# Side-chain requirements for a minibinder against an Acidaminococcus TetR-type protein

A binder at this site must cover nonpolar patches on helices that also carry lysine, arginine and acidic side chains, groups that are costly to bury without a partner. The target is a transcriptional regulator TetR C-terminal Firmicutes type domain-containing protein from Acidaminococcus, possibly represented here by a single domain. All structures and mutational effects are computed predictions, not measurements.

Target sequence: MDPKEKLGKALYHLLEKKHLHDITVDEIVRDAGLKQEDFDRYCKSKKELAHWVYLHILARHGRDILKSRCWSEALYKKFLLYKANLKFLQNLYTSCDVEDIRQTNRRFVRDAYHLMLKKAGADLKNPHIQFATEMVIYGSEEMTMRWILEGMEVPIEVMLVLFQESIPLIISQYFY

Starting 71-residue minibinder: STEEVREALEASIAYYQGKIDNKNFTSEDATNAFFTFRKLQQKADDSLQDLLDEFMAIVDYLLDKTDFLGR

A model of the two together, with the target as the first chain:
């Protein structure tokens, strides 16, 4: 396991216990069995390292999400990923500056929806389709974050229904 | 253009296959490969599907070999 992986693993485990703001670099390096100079060599900040850990999780599970037959199967797999990482995500989202994480999520979703819509023959140059798609991207990211912060009390199956019912009519035929 | 995406796919495949062949890869390589695949997949048309499948197989291999979290 290389030094950045050791630091990332340490930060993941610390984030299961407390907020990023409350975690010190000294704690990260001690838990990783490394020194401050190793952190400085491999990471720009604990925030950058947390984002890198998030990207690792997203990449590892994203291949299964990309193999989904339809939108609802992809969303179900994404919700299972979130459930498996609930404590990490809760403590990450309650940190002072998570806009990078939120932008990464929205970009991942936007790319998936554009690919799905293009393959289905939707006109992605149509401003009405563009607007409706962006509404779904931003709304779904916000509502998913709130669900995570609230402890995922609403069952996944109910969340799938709520998300389906919230898709604008102009694009709803593509979200099945 | 499609030719630019083809060239980027071929270069990415060669680069990451080279890292695999030399056993010189990390989870940073796997993560970068996945997001590079996503970027090129977004730009590709149907004529590039075989190259996309080949790159995705490389990404799968890298991800399977570099899981440092077990998640």
């Amino acid at each position: 396991m290389d030094p950045k992986e050791k630091l990332g693993k340490a930060l993941y485990h610390l984030l299961e216990k407390k907020h990023l703001h409350d975690i010190t670099v000294d704690e990260i390096v001690r838990d990783a069995g490394l020194k401050q100079e190793d952190f400085d060599r491999y990471c720009k900040s604990k925030k950058e390292l947390a984002h890198w850990v998030y990207l690792h999780i997203l990449a590892r599970h994203g291949r299964d999400i990309l193999k989904s037959r339809c939108w609802s199967e992809a969303l179900y797999k994404k919700f299972l990923l979130y459930k498996a990482n609930l404590k990490f995500l809760q403590n990450l989202y309650t940190s002072c500056d998570v806009e990078d994480i939120r932008q990464t999520n929205r970009r991942f979703v936007r790319d998936a929806y554009h690919l799905m819509l293009k393959k289905a023959g939707a006109d992605l140059k149509n401003p009405h389709i563009q607007f409706a798609t962006e509404m779904v991207i931003y709304g779904s990211e916000e509502m998913t974050m709130r669900w995570i912060l609230e402890g995922m009390e609403v069952p996944i199956e109910v969340m799938l229904v709520l998300f389906q019912e919230s898709i604008p009519l102009i694009i709803s035929q593509y979200f099945y | 253009s499609t030719e630019e995406v083809r060239e980027a796919l071929e270069a990415s495949i060669a680069y990451y296959q080279g890292k695999i062949d030399n056993k010189n890869f990390t989870s940073e390589d796997a993560t970068n490969a996945f997001f590079t695949f996503r970027k090129l997949q977004q730009k590709a048309d149907d004529s590039l599907q075989d190259l996309l499948d080949e790159f995705m197989a490389i990404v799968d291999y890298l991800l399977d070999k570099t899981d440092f979290l077990g998640r």

Each mutant is made from, and compared with, the baseline, meaning the best design so far. Mutations are always in the binder.

## R38->M

R38, in helix 2, rests against target L66 and hydrogen-bonds to the F108 backbone. Methionine gives a predicted gain and joins the baseline. M38 gives up the hydrogen bond but packs against target L66, F108 and D111, suggesting that a flexible, nonpolar side chain suits this patch.

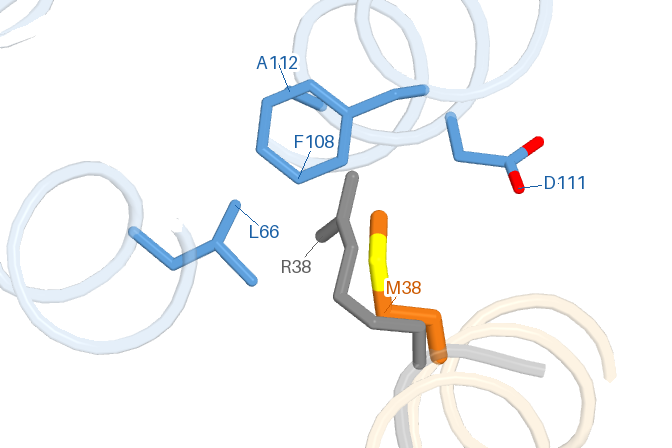
R38->M beside target L66, F108, D111 and A112, with the old side chain gray, the new one orange and target residues blue. These views use one predicted model apiece and draw its polar contacts as dashes; the text goes by what most predictions agree on, which may be fewer bonds.

## F35->M/D60->Q

F35, in helix 2, covers target L55, L58 and A59, while D60, in helix 3, forms salt bridges with target R63 and K67. The modelled interaction gets weaker, so the baseline stands. M35 has no stable contact, and Q60 shifts to target L66. Lost aromatic packing or lost charge pairing could each be responsible.

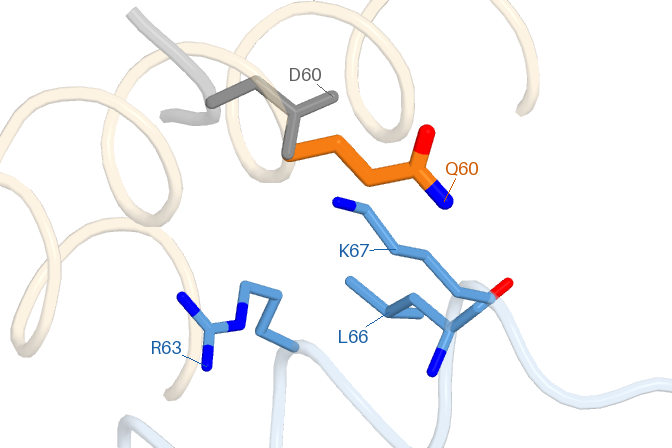
D60->Q with target R63, L66 and K67.

## F35->V/L63->Y

F35 sits on the target's L55, L58 and A59 patch, and L63, in helix 3, lies against target A59 and R63. The predicted loss is large, and neither mutation is kept. V35 makes no steady contact, probably because it is too short. Y63 adds packing against target H56 and R60, so a wider reach at one position does not guarantee a better design.

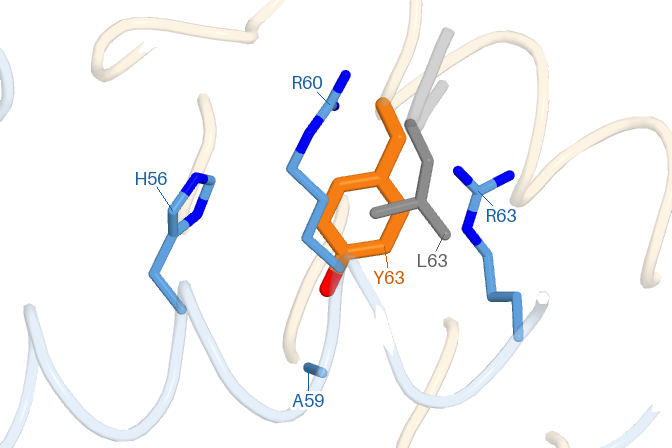
L63->Y with target H56, A59, R60 and R63.

## F68->R/L69->H

In the binder's C-terminal loop, F68 nestles among target M1, E5, G8, K9, W52 and H56, and L69 meets target K9, Y12, H56 and I57. This pair weakens the modelled interaction and is dropped. R68 has no lasting partner, and H69 only grazes target M1 and E5. The loop appears to lose its hydrophobic anchor.

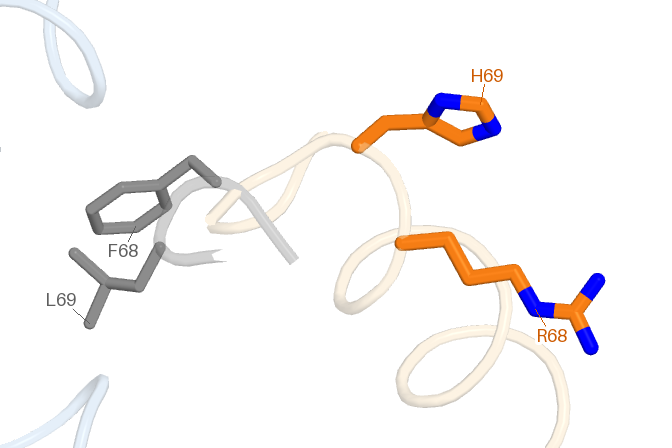
F68->R/L69->H, with the old binder superimposed on the new pose and no target residue near enough to draw.

## M38->H/D67->H

M38 touches target L66, F108 and D111, and loop residue D67 forms a salt bridge with target R60. A predicted loss leaves the baseline in place. H38 retains its neighbours, adding target A112 and a hydrogen bond to the F108 backbone, while H67 touches R60 without the salt bridge. The cost may lie in the missing charge or the greater polarity at position 38.

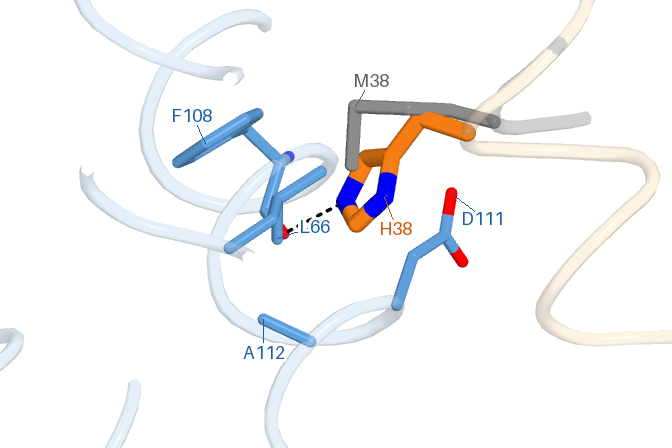
M38->H with target L66, F108, D111 and A112.

## D67->G/F68->L

D67 pairs with target R60, and F68 lies between the target's N-terminal residues and its W52 and H56. The modelled interaction is weaker, and both originals stay. G67 and L68 make only backbone hydrogen bonds to target E5. Leucine may be a poor substitute for the ring, or glycine may loosen the loop.

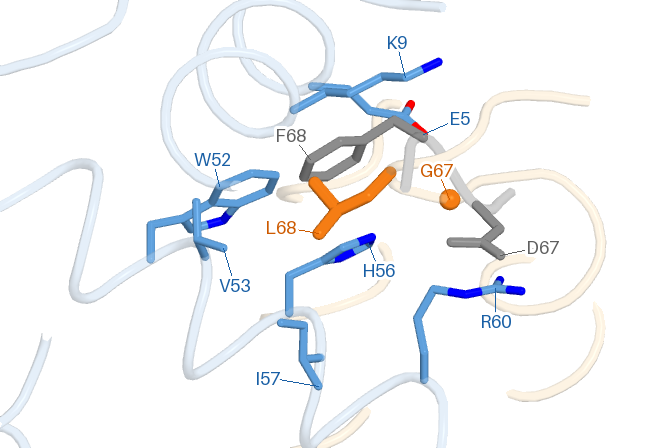
D67->G/F68->L with target residues including E5, K9, W52, H56 and R60.

## T31->A/Q42->L

Along helix 2, T31 contacts target L55 and A59, and Q42 contacts target D111. The prediction is essentially unchanged, and the baseline is retained. A31 meets target H56, while L42 touches target H114 and makes a backbone hydrogen bond to K118. Binder E28 loses its salt bridge to target K4, so gains and losses may cancel.

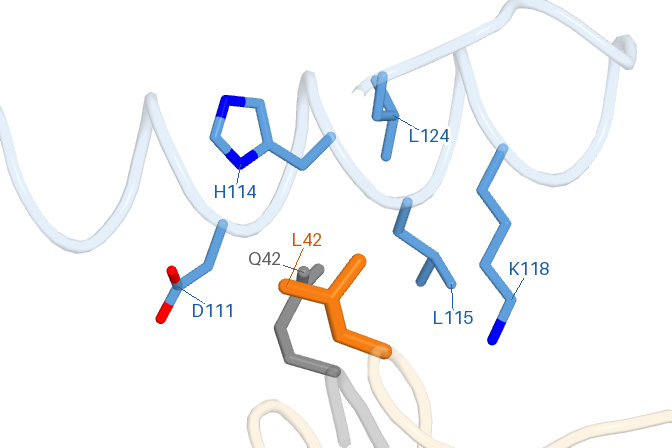
Q42->L with target D111, H114, L115, K118 and L124.

## E28->D/F34->W

In helix 2, E28 engages target K4 and W52, and F34 lies across target A59, G62, R63, L66 and F108. The mutant shows a predicted loss and is set aside. D28 keeps only a hydrogen bond to W52, W34 loses R63, and binder F35 leaves target L58 and A59. The larger ring may displace its neighbour, though the shorter acid could also matter.

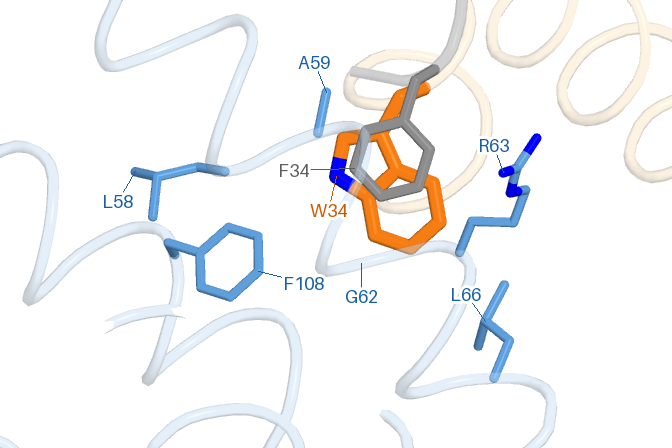
F34->W with target L58, A59, G62, R63, L66 and F108.

## S27->Y

S27, at the start of helix 2, hydrogen-bonds to target E5 through both side chain and backbone. Tyrosine makes the modelled interaction much weaker, so serine stays. Y27 reaches target H56 but loses the side-chain bond, and binder E28, F34 and F35 lose contact with target K4, R63 and L58, respectively. The bulky ring probably disturbs how the helix sits.

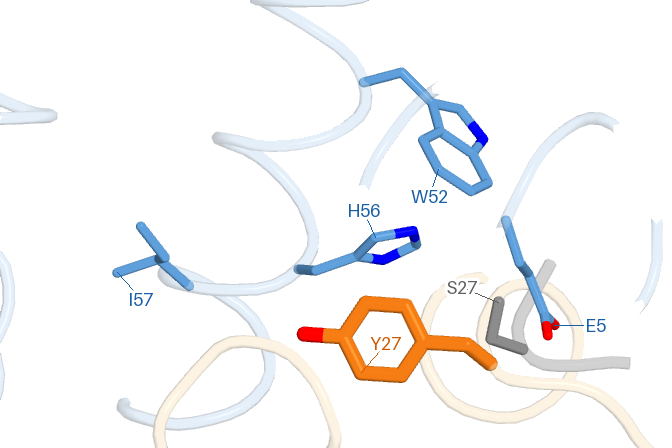
S27->Y with target E5, W52, H56 and I57.

## Q42->L/R71->Q

Q42 rests on target D111, and the terminal R71 only brushes target R60, H61, A84 and N85. The modelled interaction gets stronger, and both mutations are carried forward. L42 packs against target H114 and L115, while Q71 hydrogen-bonds to target Y12 and N85 and touches H61. Either may help, although Q42->L brought no predicted gain alongside T31->A.

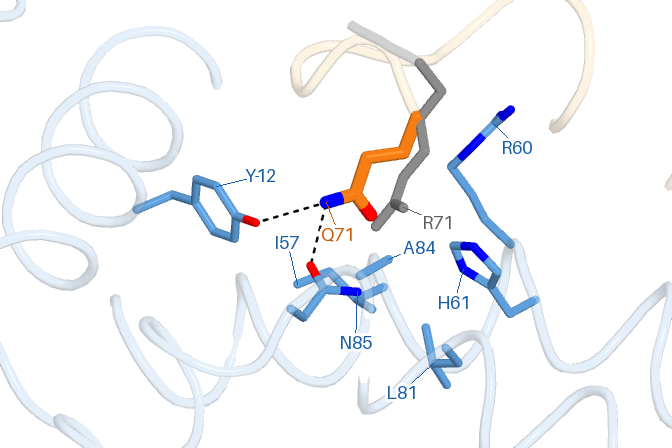
R71->Q with target residues including Y12, R60, H61 and N85.

## T31->A/K39->D

T31 meets target L55 and A59, whereas K39, also in helix 2, has only glancing contact with target D111. The modelled interaction holds about level, and the baseline is unchanged. A31 again moves to target H56, and D39 has no steady partner. Both positions seem fairly tolerant.

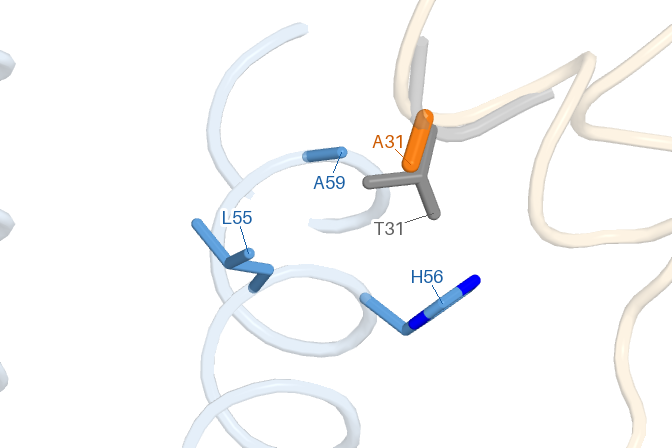
T31->A with target L55, H56 and A59.

## L42->V/F68->H

L42 lies on target H114 and L115, and F68 occupies the site lined by target G8, K9, W52 and H56. The result is a predicted loss, and neither mutation is retained. V42 trades its packing partners for target D111, and H68 turns toward target R60. Loss of the phenylalanine's packing is again a plausible cause, but valine may contribute.

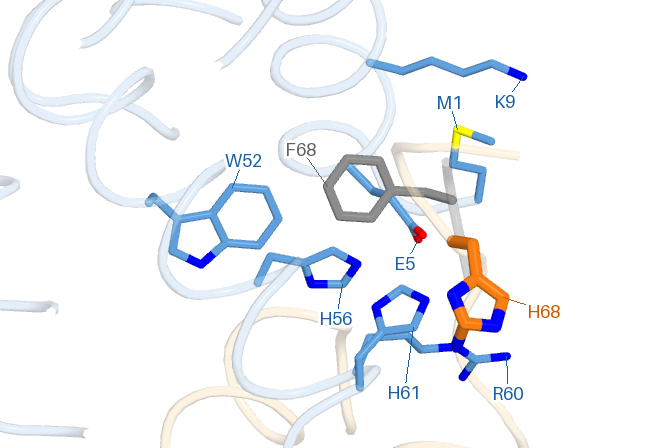
F68->H with target residues including E5, K9, W52, H56 and R60.

## A30->G/G70->N

Neither A30 in helix 2 nor G70 in the terminal loop makes steady contact with the target. Together the mutations yield a predicted gain and enter the baseline. G30 just reaches target R60, and N70 remains unengaged. Binder T31 and T66 gain hydrogen bonds to R60 as binder D67 loses its salt bridge. Glycine may give the arginine room, but direct contacts at the mutated positions do not explain the result.

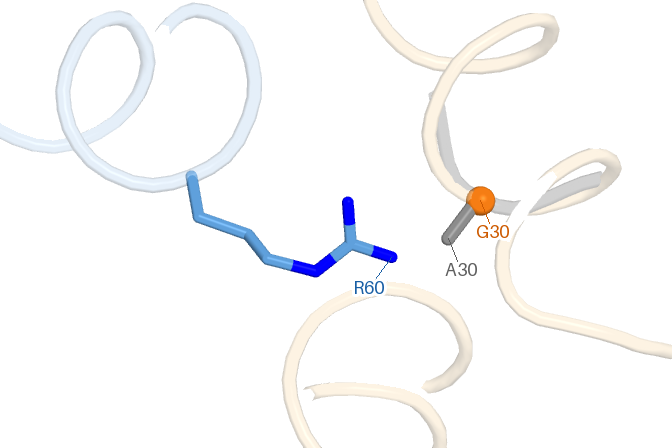
A30->G with target R60.

## D60->E

D60 forms salt bridges with target R63 and K67. Lengthening it produces no appreciable predicted change, so aspartate remains. E60 keeps the bridge to K67 and packs against R63, suggesting that either acid can serve here.

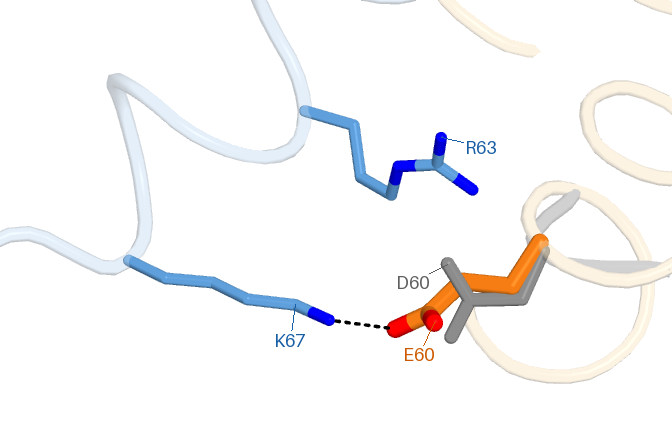
D60->E with target R63 and K67.

## E28->W/L63->Y

E28 hydrogen-bonds to target W52, and L63 lies along target R60 and R63. A large predicted loss follows, and the baseline stands. W28 packs against W52, Y63 contacts target A59 and R63, and binder T31 and T66 lose their bonds to R60. Both mutants containing Y63 fare badly, which hints at excess bulk, but neither isolates it.

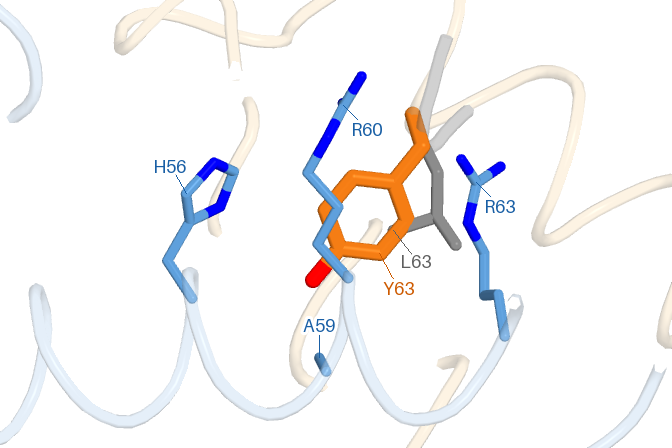
L63->Y with target H56, A59, R60 and R63.

## The final design and what the predictions favor

The best design carries A30->G/R38->M/Q42->L/G70->N/R71->Q. Its interface is confidently modelled, with a large predicted gain over the start.

Final sequence: STEEVREALEASIAYYQGKIDNKNFTSEDGTNAFFTFMKLQLKADDSLQDLLDEFMAIVDYLLDKTDFLNQ

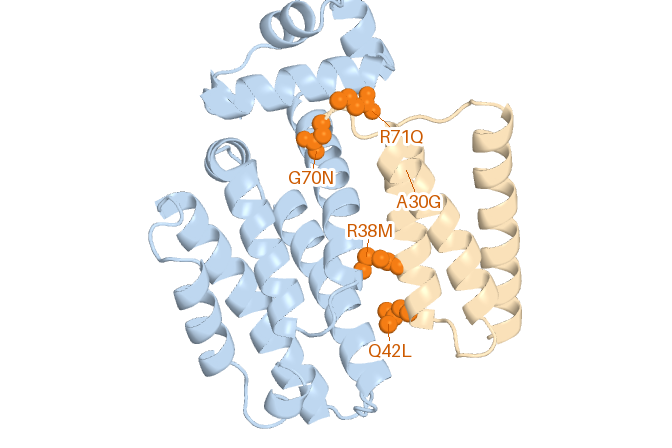
The final complex, with the target pale blue, the binder pale orange and side chains that differ from the start as orange spheres.

The predictions favor a nonpolar face on binder helix 2. This comprises phenylalanines at 34 and 35 over the target helix running from L55 to L66, methionine at 38 beside target F108 and, less certainly, leucine at 42 against target H114 and L115. Binder F68 and L69 provide a second anchor around target K9 and H56.

Around these anchors, the favored pattern is polar: a small hydrogen-bonding serine at binder position 27 for target E5, and an acid at 60 for the target's R63 and K67. Target R60 is met by binder T31, L63 and T66, perhaps helped by glycine at 30.

The clearest thing to avoid is a bulky ring at binder position 27. Paired mutations also argue, less directly, against tyrosine at 63, tryptophan at 34, neutralizing D60, and smaller or more polar replacements for F35 and F68.